The target is a phage tail protein, or possibly one domain of it. The site studied here was a largely hydrophobic patch of strands, edged by loops and polar side chains.

Target sequence: MAQSTILAAGVTAATSTDIDINNSQTVNVGIFGADGARLPRNVSFLIVMDTPDAPIPIAQIGLMSPVINLSGPGTFRVIRPAYTGAAFGVFLDGHG

The binder was a nanobody (VHH), which began as: QVQLVEYGGGSVQAGGYLRLSCVASGSISIFLGMGWYRQAPGKERELVASILSDGFPVYADSVKGRFTISRDNAKNTVYLQMNSLKPEDTAVYYCAAVEYSGGYSPYWGQGTQVTVSS

Structure prediction before any mutation:
């Protein structure tokens, strides 16, 4: 299956579209940028899980861990902080 | 079952200091994240600080530079050092954690009151 972009490349604070994962299905969530670009070492995008009371951070992705496997069930989003440097976005690649 | 118990709340003058701790008991796998949320009357519960299993800290903008989160994995305990407290920090502070074991299980503590007087 082809990848989809859930957050366009940028450097401003932003939140992705929802990642809805049913049952025990899994998806890959990762960062992308222009060819040759590197995310600064101290910048991480945060993965949060929805709960009835508040979103809870469960993981982060960045230069050293640019892609993670995310298992359901659950609804998740990726939060990019504002930063200076090369622009990065977020892709979703899963089995449907 | 997993229980989260908060300690260290109380009353303090503006500019003062408090240290919160949250102890998890009952069942132990590795928590993906542990942290602190707060809720003032009439407001939604908001993230204050969280620390992921790899030690990555997350802070709300309103507390950056004043609060420090840390974690003792051996004791399943998370700490929040709160410096330079302001009246707007007044809230009930809740500990939260997420465990993964074939699914995500969020847990919440009962809350501890923090009151900052001007």
């Amino acid at each position: 299956m082809a990848q989809s972009t859930i957050l366009a490349a940028g450097v401003t604070a932003a939140t992705s579209t929802d990642i809805d994962i049913n049952n025990s299905q899994t998806v890959n969530v990762g960062i992308f940028g222009a060819d040759g670009a590197r995310l600064p070492r101290n910048v991480s995008f945060l993965i949060v899980m929805d709960t009835p009371d508040a979103p809870i951070p469960i993981a982060q992705i960045g230069l050293m861990s640019p892609v993670i496997n995310l298992s359901g069930p659950g609804t998740f989003r990726v939060i990019r902080p504002a930063y200076t440097g090369a622009a990065f976005g977020v892709f979703l690649d899963g089995h449907g | 079952q997993v229980q989260l118990v908060e300690y260290g709340g109380g009353s303090v003058q503006a500019g003062g200091y408090l240290r919160l701790s949250c102890v998890a008991s009952g069942s132990i796998s590795i928590f993906l994240g542990m942290g602190w949320y707060r809720q003032a009357p009439g407001k939604e519960r908001e993230l204050v600080a969280s620390i992921l299993s790899d030690g990555f800290p997350v802070y709300a903008d309103s507390v950056k530079g004043r609060f420090t989160i840390s974690r003792d994995n051996a004791k399943n305990t998370v700490y929040l050092q709160m410096n330079s407290l302001k009246p707007e920090d007044t809230a009930v502070y809740y500990c939260a954690a997420v465990e993964y074991s074939g699914g995500y299980s969020p847990y919440w503590g009962q809350g501890t009151q923090v009151t900052v007087s001007s």

Every structure described here was computed, and each verdict on binding came from evaluating a modelled interface, with nothing measured. Residues are numbered sequentially along each chain, not by an antibody scheme.

In the starting model, the binder's CDR2 lay over target S44, L46 and P57 to Q60, while CDR1 touched target I58. CDR3 reached target M49, T51, I56, I58, S71 and F76, and framework residues met target D53 to I56. Each trial was compared with the working design, meaning the best design up to that point.

## Trial 1: L52Y

The CDR2 substitution L52Y was predicted to destabilize the complex severely. Binder L52 had rested against target P57, I58, A59 and Q60, whereas the tyrosine variant could not be placed reliably. A large ring may not fit where leucine lay so closely along the strand.

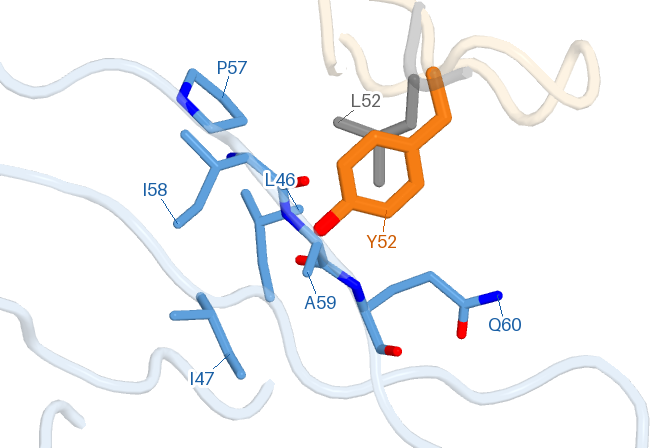
L52Y overlaid on the earlier pose, with the old side chain gray, the new one orange, and target residues, including P57 to Q60, blue. Only one of the repeated predictions is pictured each time, with dashes for its possible hydrogen bonds; the discussion ignores those that don't recur across predictions.

## Trial 2: G33R

G33R, in CDR1, was predicted to impair binding greatly. The glycine had only grazed target P57, and with arginine no dependable arrangement emerged. Glycine's lack of a side chain probably allowed a close approach that a long, charged group would obstruct.

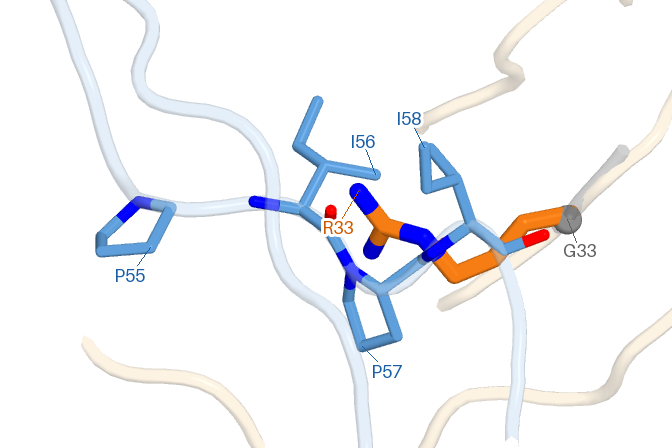
G33R overlaid on the earlier pose, beside target P55 to I58.

## Trial 3: L32V, S50T and L52D

Together, L32V in CDR1 and S50T and L52D in CDR2 were predicted to destabilize the complex markedly. Binder L32 had contacted target I58, binder S50 target P57, and binder L52 the stretch from P57 to Q60. The variant's placement was uncertain. Burying aspartate against a nonpolar surface is a plausible cause, although no substitution was isolated.

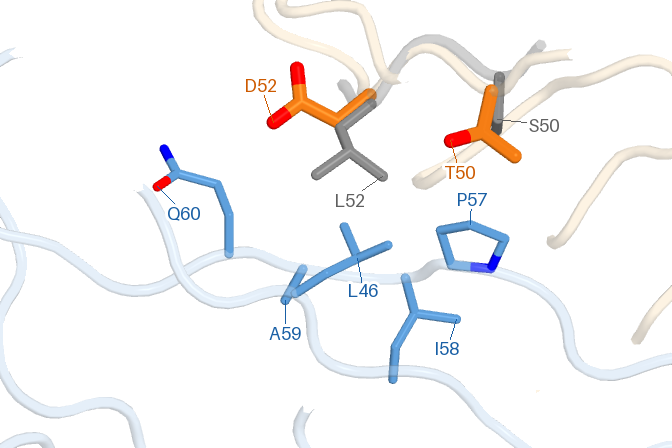
L52D and S50T overlaid on the earlier pose, near target L46 and P57 to Q60.

## Trial 4: D54N

D54N, in CDR2, left predicted binding about the same, and the aspartate was kept. Its hydrogen bond to target Q60 gave way to a glancing contact from asparagine, suggesting that neither this bond nor the negative charge was essential here.

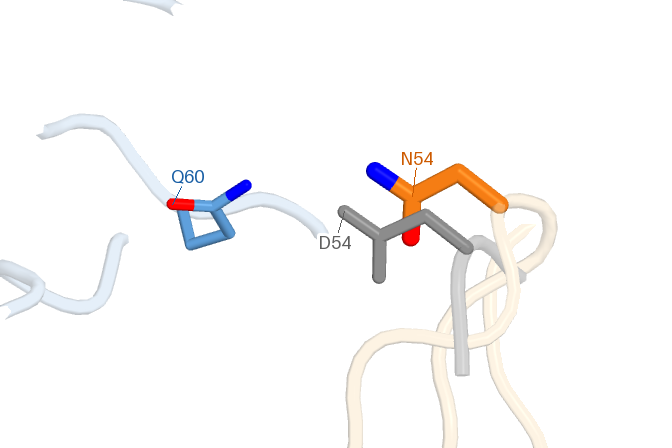
D54N beside target Q60.

## Trial 5: Y104L

In CDR3, Y104L was predicted to impair binding. The tyrosine had lain against target M49, I58, S71 and F76 and hydrogen-bonded to the S71 backbone. The leucine variant had no well-defined binding mode. Leucine is hydrophobic too, but presumably could not replace the ring's reach and breadth.

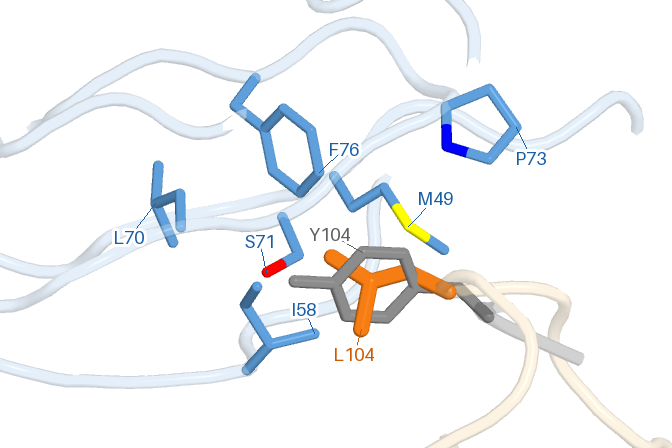
Y104L among target M49, I58, S71 and F76.

## Trial 6: G33L

Placing leucine in CDR1 through G33L was predicted to destabilize the complex. Where glycine had brushed target P57, no trustworthy contacts could be assigned to leucine. The penalty was smaller than for arginine, perhaps because an uncharged group suited the surface better while still crowding it.

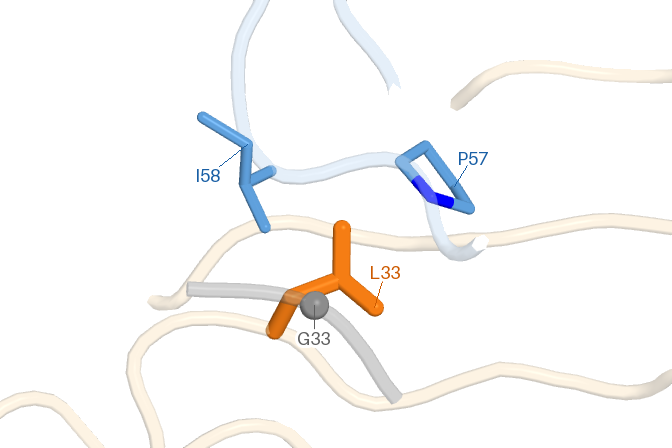
G33L beside target P57 and I58.

## Trial 7: G33D

G33D was predicted to impair binding severely. The CDR1 glycine had sat just within reach of target P57, and aspartate left the nanobody without a settled position. With positive, nonpolar and negative replacements all disfavored, limited room seemed the likeliest explanation, and charge an added burden.

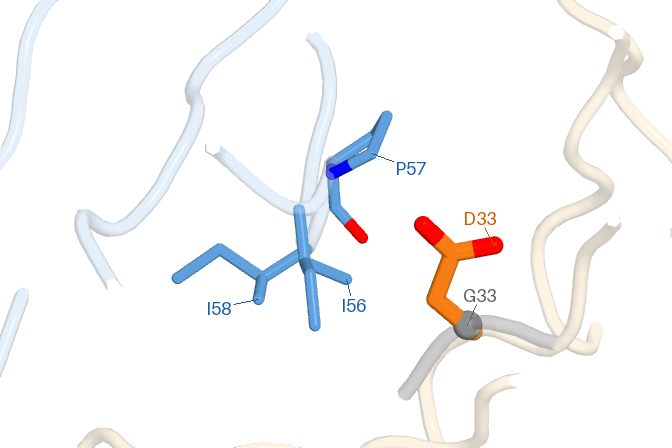
G33D overlaid on the earlier pose, near target I56, P57 and I58.

## Trial 8: L52Y, F56E and V58I

The CDR2 combination of L52Y, F56E and V58I was predicted to destabilize the complex. Binder L52 had covered target P57 to Q60, binder F56 had met target S44 and Q60, and binder V58 had met target L46. The new model was too uncertain to explain why the loss was milder than with L52Y alone.

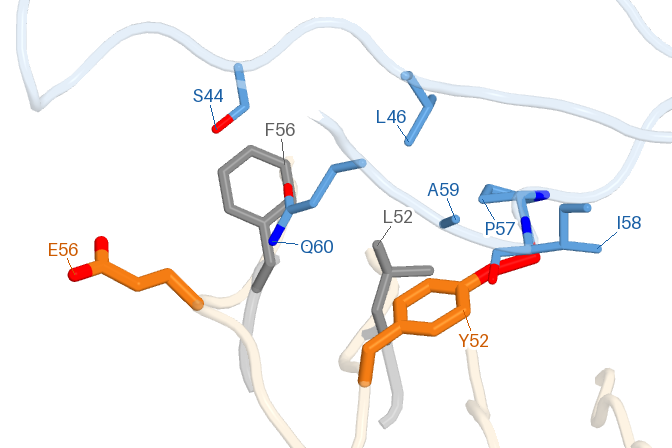
L52Y and F56E with target S44, L46 and P57 to Q60.

## Trial 9: L52N

L52N was predicted to impair binding sharply. In place of leucine's packing along target P57 to Q60, the model offered no reliable interface. Asparagine is close to leucine in size but polar, so this CDR2 position appeared to need hydrophobic character as well as fit.

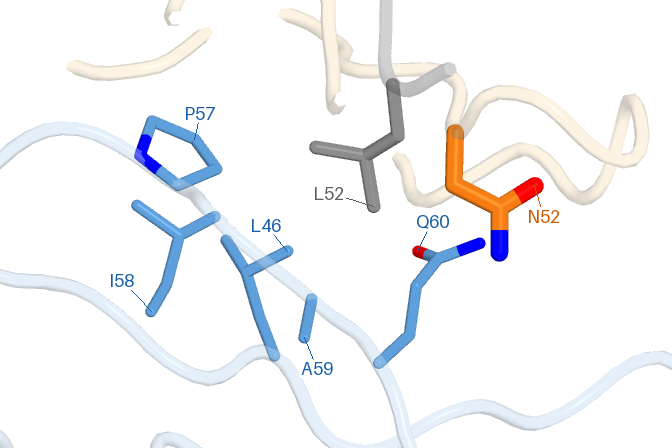
L52N near target L46 and P57 to Q60.

## Trial 10: F56V

F56V, in CDR2, made no appreciable difference to predicted stability and was not adopted. Phenylalanine had leaned on target S44 and Q60, while valine only skimmed Q60. The hydrogen bonds from binder D54 to target Q60 and from binder Y104 to target S71 disappeared, as did binder V98's contact with target M49. The contacts do not explain why these losses cost so little.

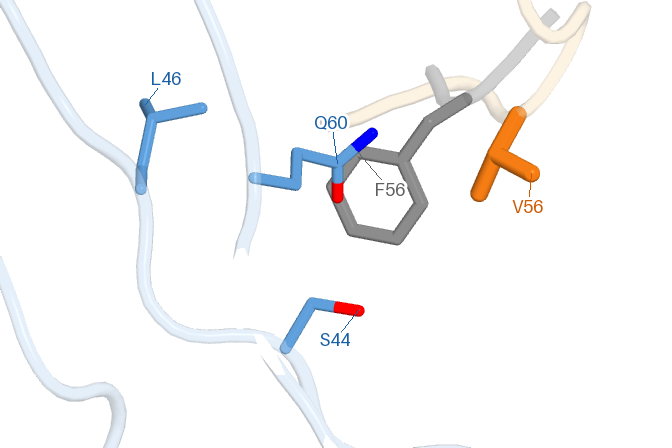
F56V with target S44, L46 and Q60.

## Trial 11: L52Y, Y104T and P106S

Combining L52Y with Y104T and P106S in CDR3 was predicted to destabilize the complex greatly. The original residues had contacted, respectively, target P57 to Q60, the patch around target M49 and F76, and target T51. No convincing placement remained. L52Y alone had been comparably damaging, so the share of the CDR3 changes was unclear.

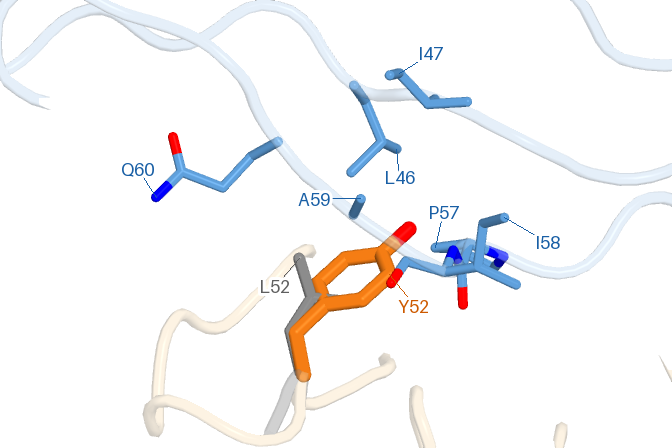
L52Y overlaid on the earlier pose, near target L46, I47 and P57 to Q60.

## Trial 12: S50F

S50F, in CDR2, was predicted to improve binding greatly, and the variant became the working design. Serine had contacted only target P57, whereas phenylalanine reached both I56 and P57. The ring probably buried nonpolar surface that the small, polar serine had left uncovered. The gain came even though binder V98 lost contact with target M49, and binder Y104 lost its packing and hydrogen bond with target S71.

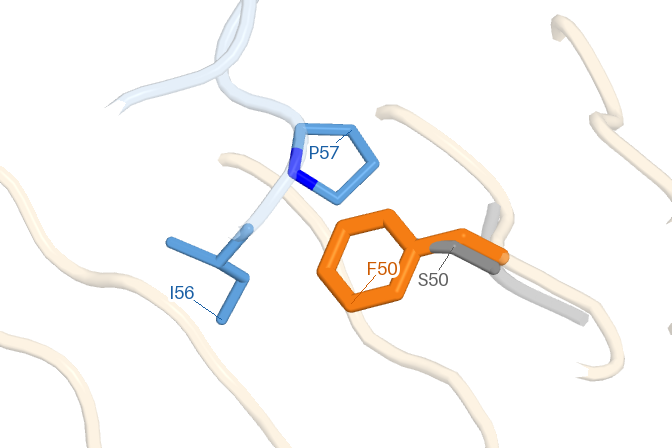
S50F beside target I56 and P57.

## Trial 13: P106V

In CDR3, P106V was predicted to stabilize the complex, and it joined S50F in the working design. Proline had touched target T51, while valine lay against target I56. Binder Y100 gained a hydrogen bond to the backbone of target G72, and binder Y104 recovered its bond to that of target S71. Removing proline's constraint may have let the loop settle more favorably.

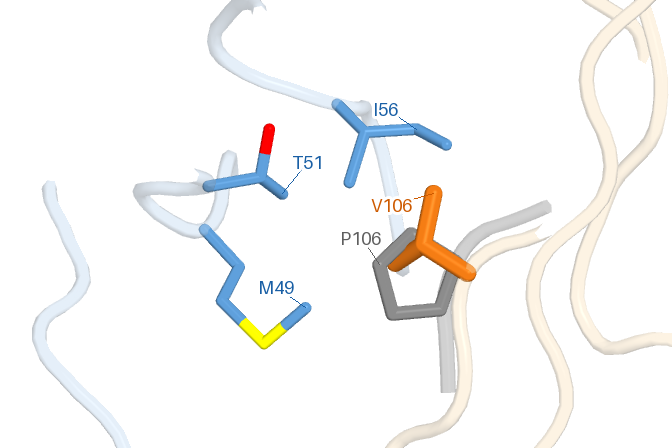
P106V with target M49, T51 and I56.

## Trial 14: L32A, D54F and F56V

L32A in CDR1, with D54F and F56V in CDR2, was predicted to impair binding. Binder position 32 lost an already faint contact with target I58, and position 54 its hydrogen bond to target Q60. Binder position 56 traded packing against target S44 and Q60 for a hydrogen bond from its own backbone to Q60. Binder V98 also left target I56 and I58, and binder Y100 lost its bond to target G72. No single substitution could be blamed for this broad loosening.

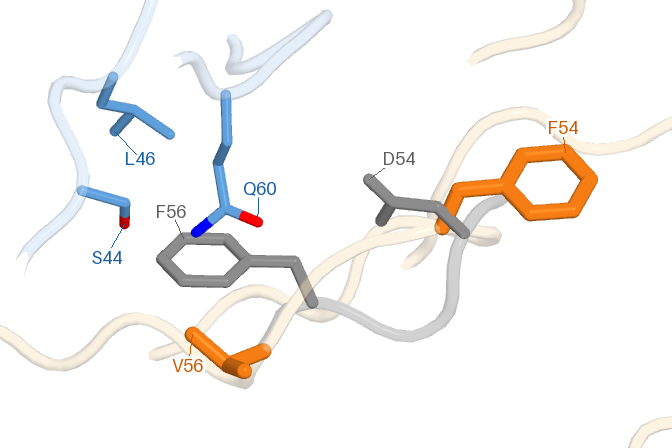
F56V and D54F with target S44, L46 and Q60.

## Trial 15: Y100F

Predicted binding was essentially unchanged by Y100F in CDR3, so tyrosine stayed. Phenylalanine still rested on target S71 but, lacking the hydroxyl, made no hydrogen bond to the backbone of target G72. That bond apparently contributed little by itself.

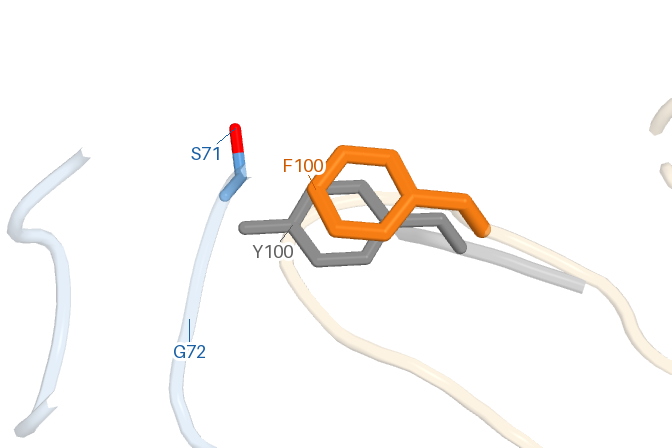
Y100F beside target S71 and G72.

## Trial 16: S101T

S101T was predicted neither to stabilize nor to destabilize the complex, and the working design stood. Neither serine nor threonine at this CDR3 position made a persistent contact with the target, which may be why an extra methyl group was tolerated.

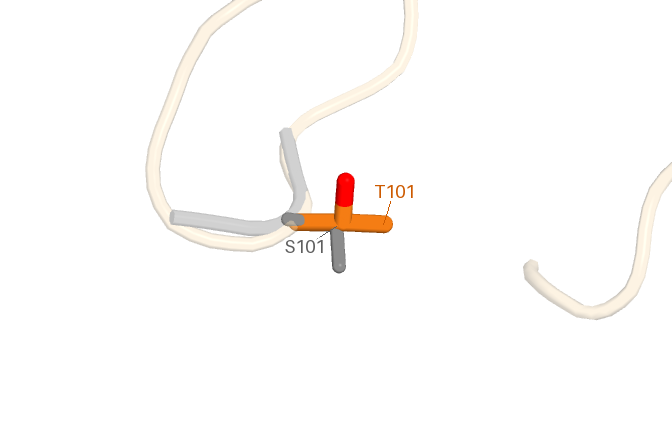
S101T, with no target residue close enough to draw.

## Trial 17: P57I, E99R and S101T

The binder substitutions P57I in CDR2 and E99R and S101T in CDR3 were together predicted to improve binding, and all were carried forward. None of these positions touched the target consistently, before or after. Elsewhere, binder framework residue L47 gained contact with target P57, and binder F56 with target L46, suggesting an indirect adjustment of the binding face. S101T alone had been neutral, but the roles of P57I, E99R and the combination could not be separated.

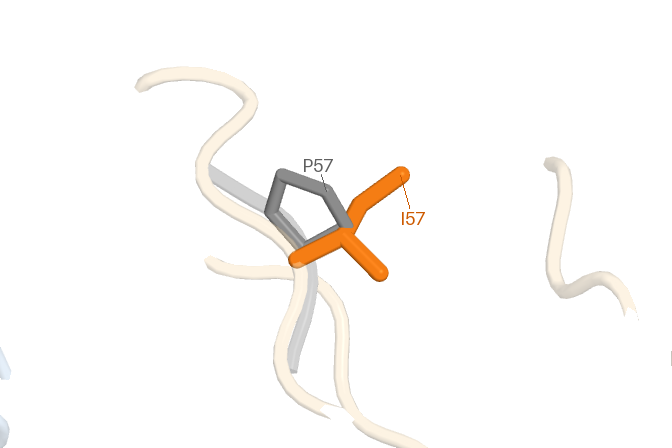
Binder P57I, with no target residue close enough to draw.

## Trial 18: L52N

Repeated on the updated working design, L52N was predicted to destabilize the complex severely. Leucine's packing along target P57 to Q60 shrank to a marginal contact with I58. Binder D54 lost its bond to target Q60, binder V98 left target I58, and binder F56 left target S44. New contacts, from binder F56 to target I58 and A59 and from binder W108 to target I56, evidently did not compensate for placing a polar amide at this hydrophobic position.

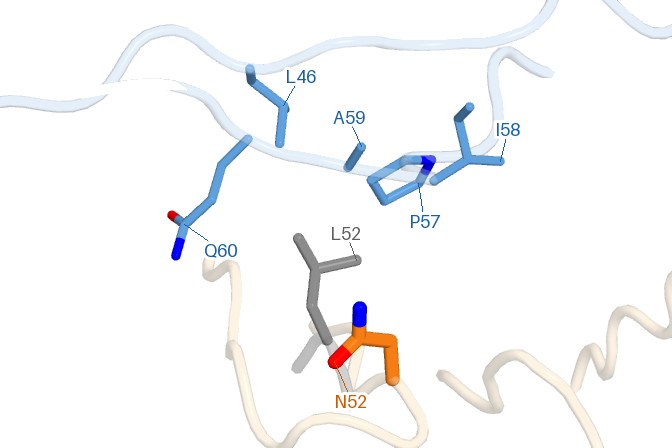
L52N with target L46 and P57 to Q60.

## Trial 19: D54R

D54R, in CDR2, was predicted to impair binding and was set aside. Aspartate had hydrogen-bonded to target Q60, while arginine found no lasting partner. Because asparagine had earlier given up that bond without a clear cost, arginine's length or positive charge may have mattered more than the missing bond.

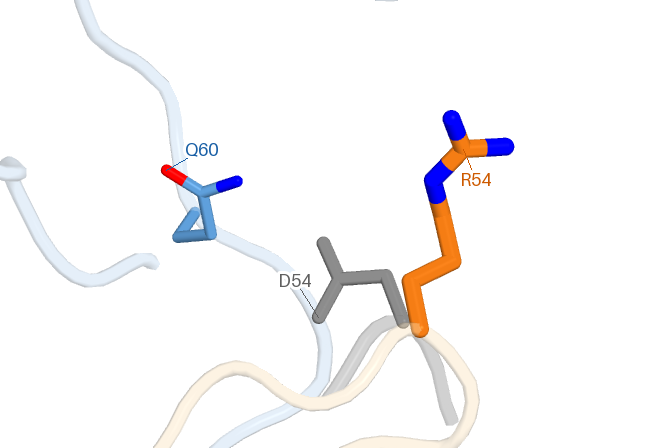
D54R beside target Q60.

## The resulting design

The best design overall came from trial 17 and carried S50F, P57I, E99R, S101T and P106V. Together these were predicted to improve binding greatly over the start, and the interface was modelled with confidence.

Final sequence: QVQLVEYGGGSVQAGGYLRLSCVASGSISIFLGMGWYRQAPGKERELVAFILSDGFIVYADSVKGRFTISRDNAKNTVYLQMNSLKPEDTAVYYCAAVRYTGGYSVYWGQGTQVTVSS

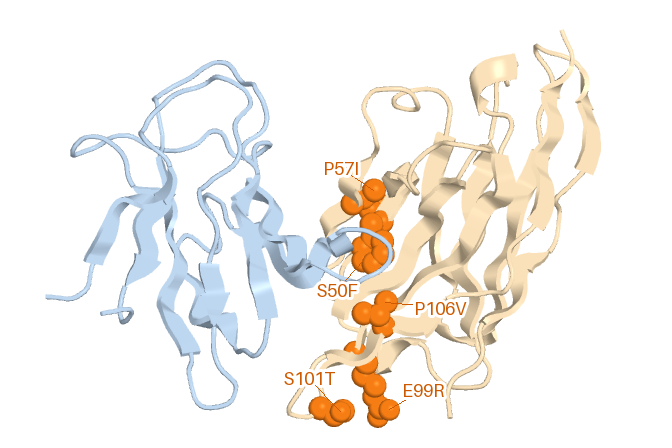
The whole final complex, with the target pale blue, the binder pale orange, and side chains that differ from the start as orange spheres.

## What this target wants

The predictions favored close hydrophobic coverage of the target strand from I56 to Q60. On the binder, that meant phenylalanine at position 50 over target I56 and P57, leucine at 52 along target P57 to Q60, and glycine at 33, where there seemed to be little room. In CDR3, they favored tyrosine at 104 against target M49, I58 and F76, and valine over proline at 106. Binder I57, R99 and T101 were favored as a group, apparently acting indirectly.

Other binder positions were more forgiving: 54 accepted aspartate or asparagine, 56 phenylalanine or valine, and 100 tyrosine or phenylalanine. Individual hydrogen bonds seemed to matter less than nonpolar fit. The predictions argued against bulky or charged residues at binder position 33, polar or larger aromatic residues at 52, arginine at 54, and loss of the aromatic ring at 104.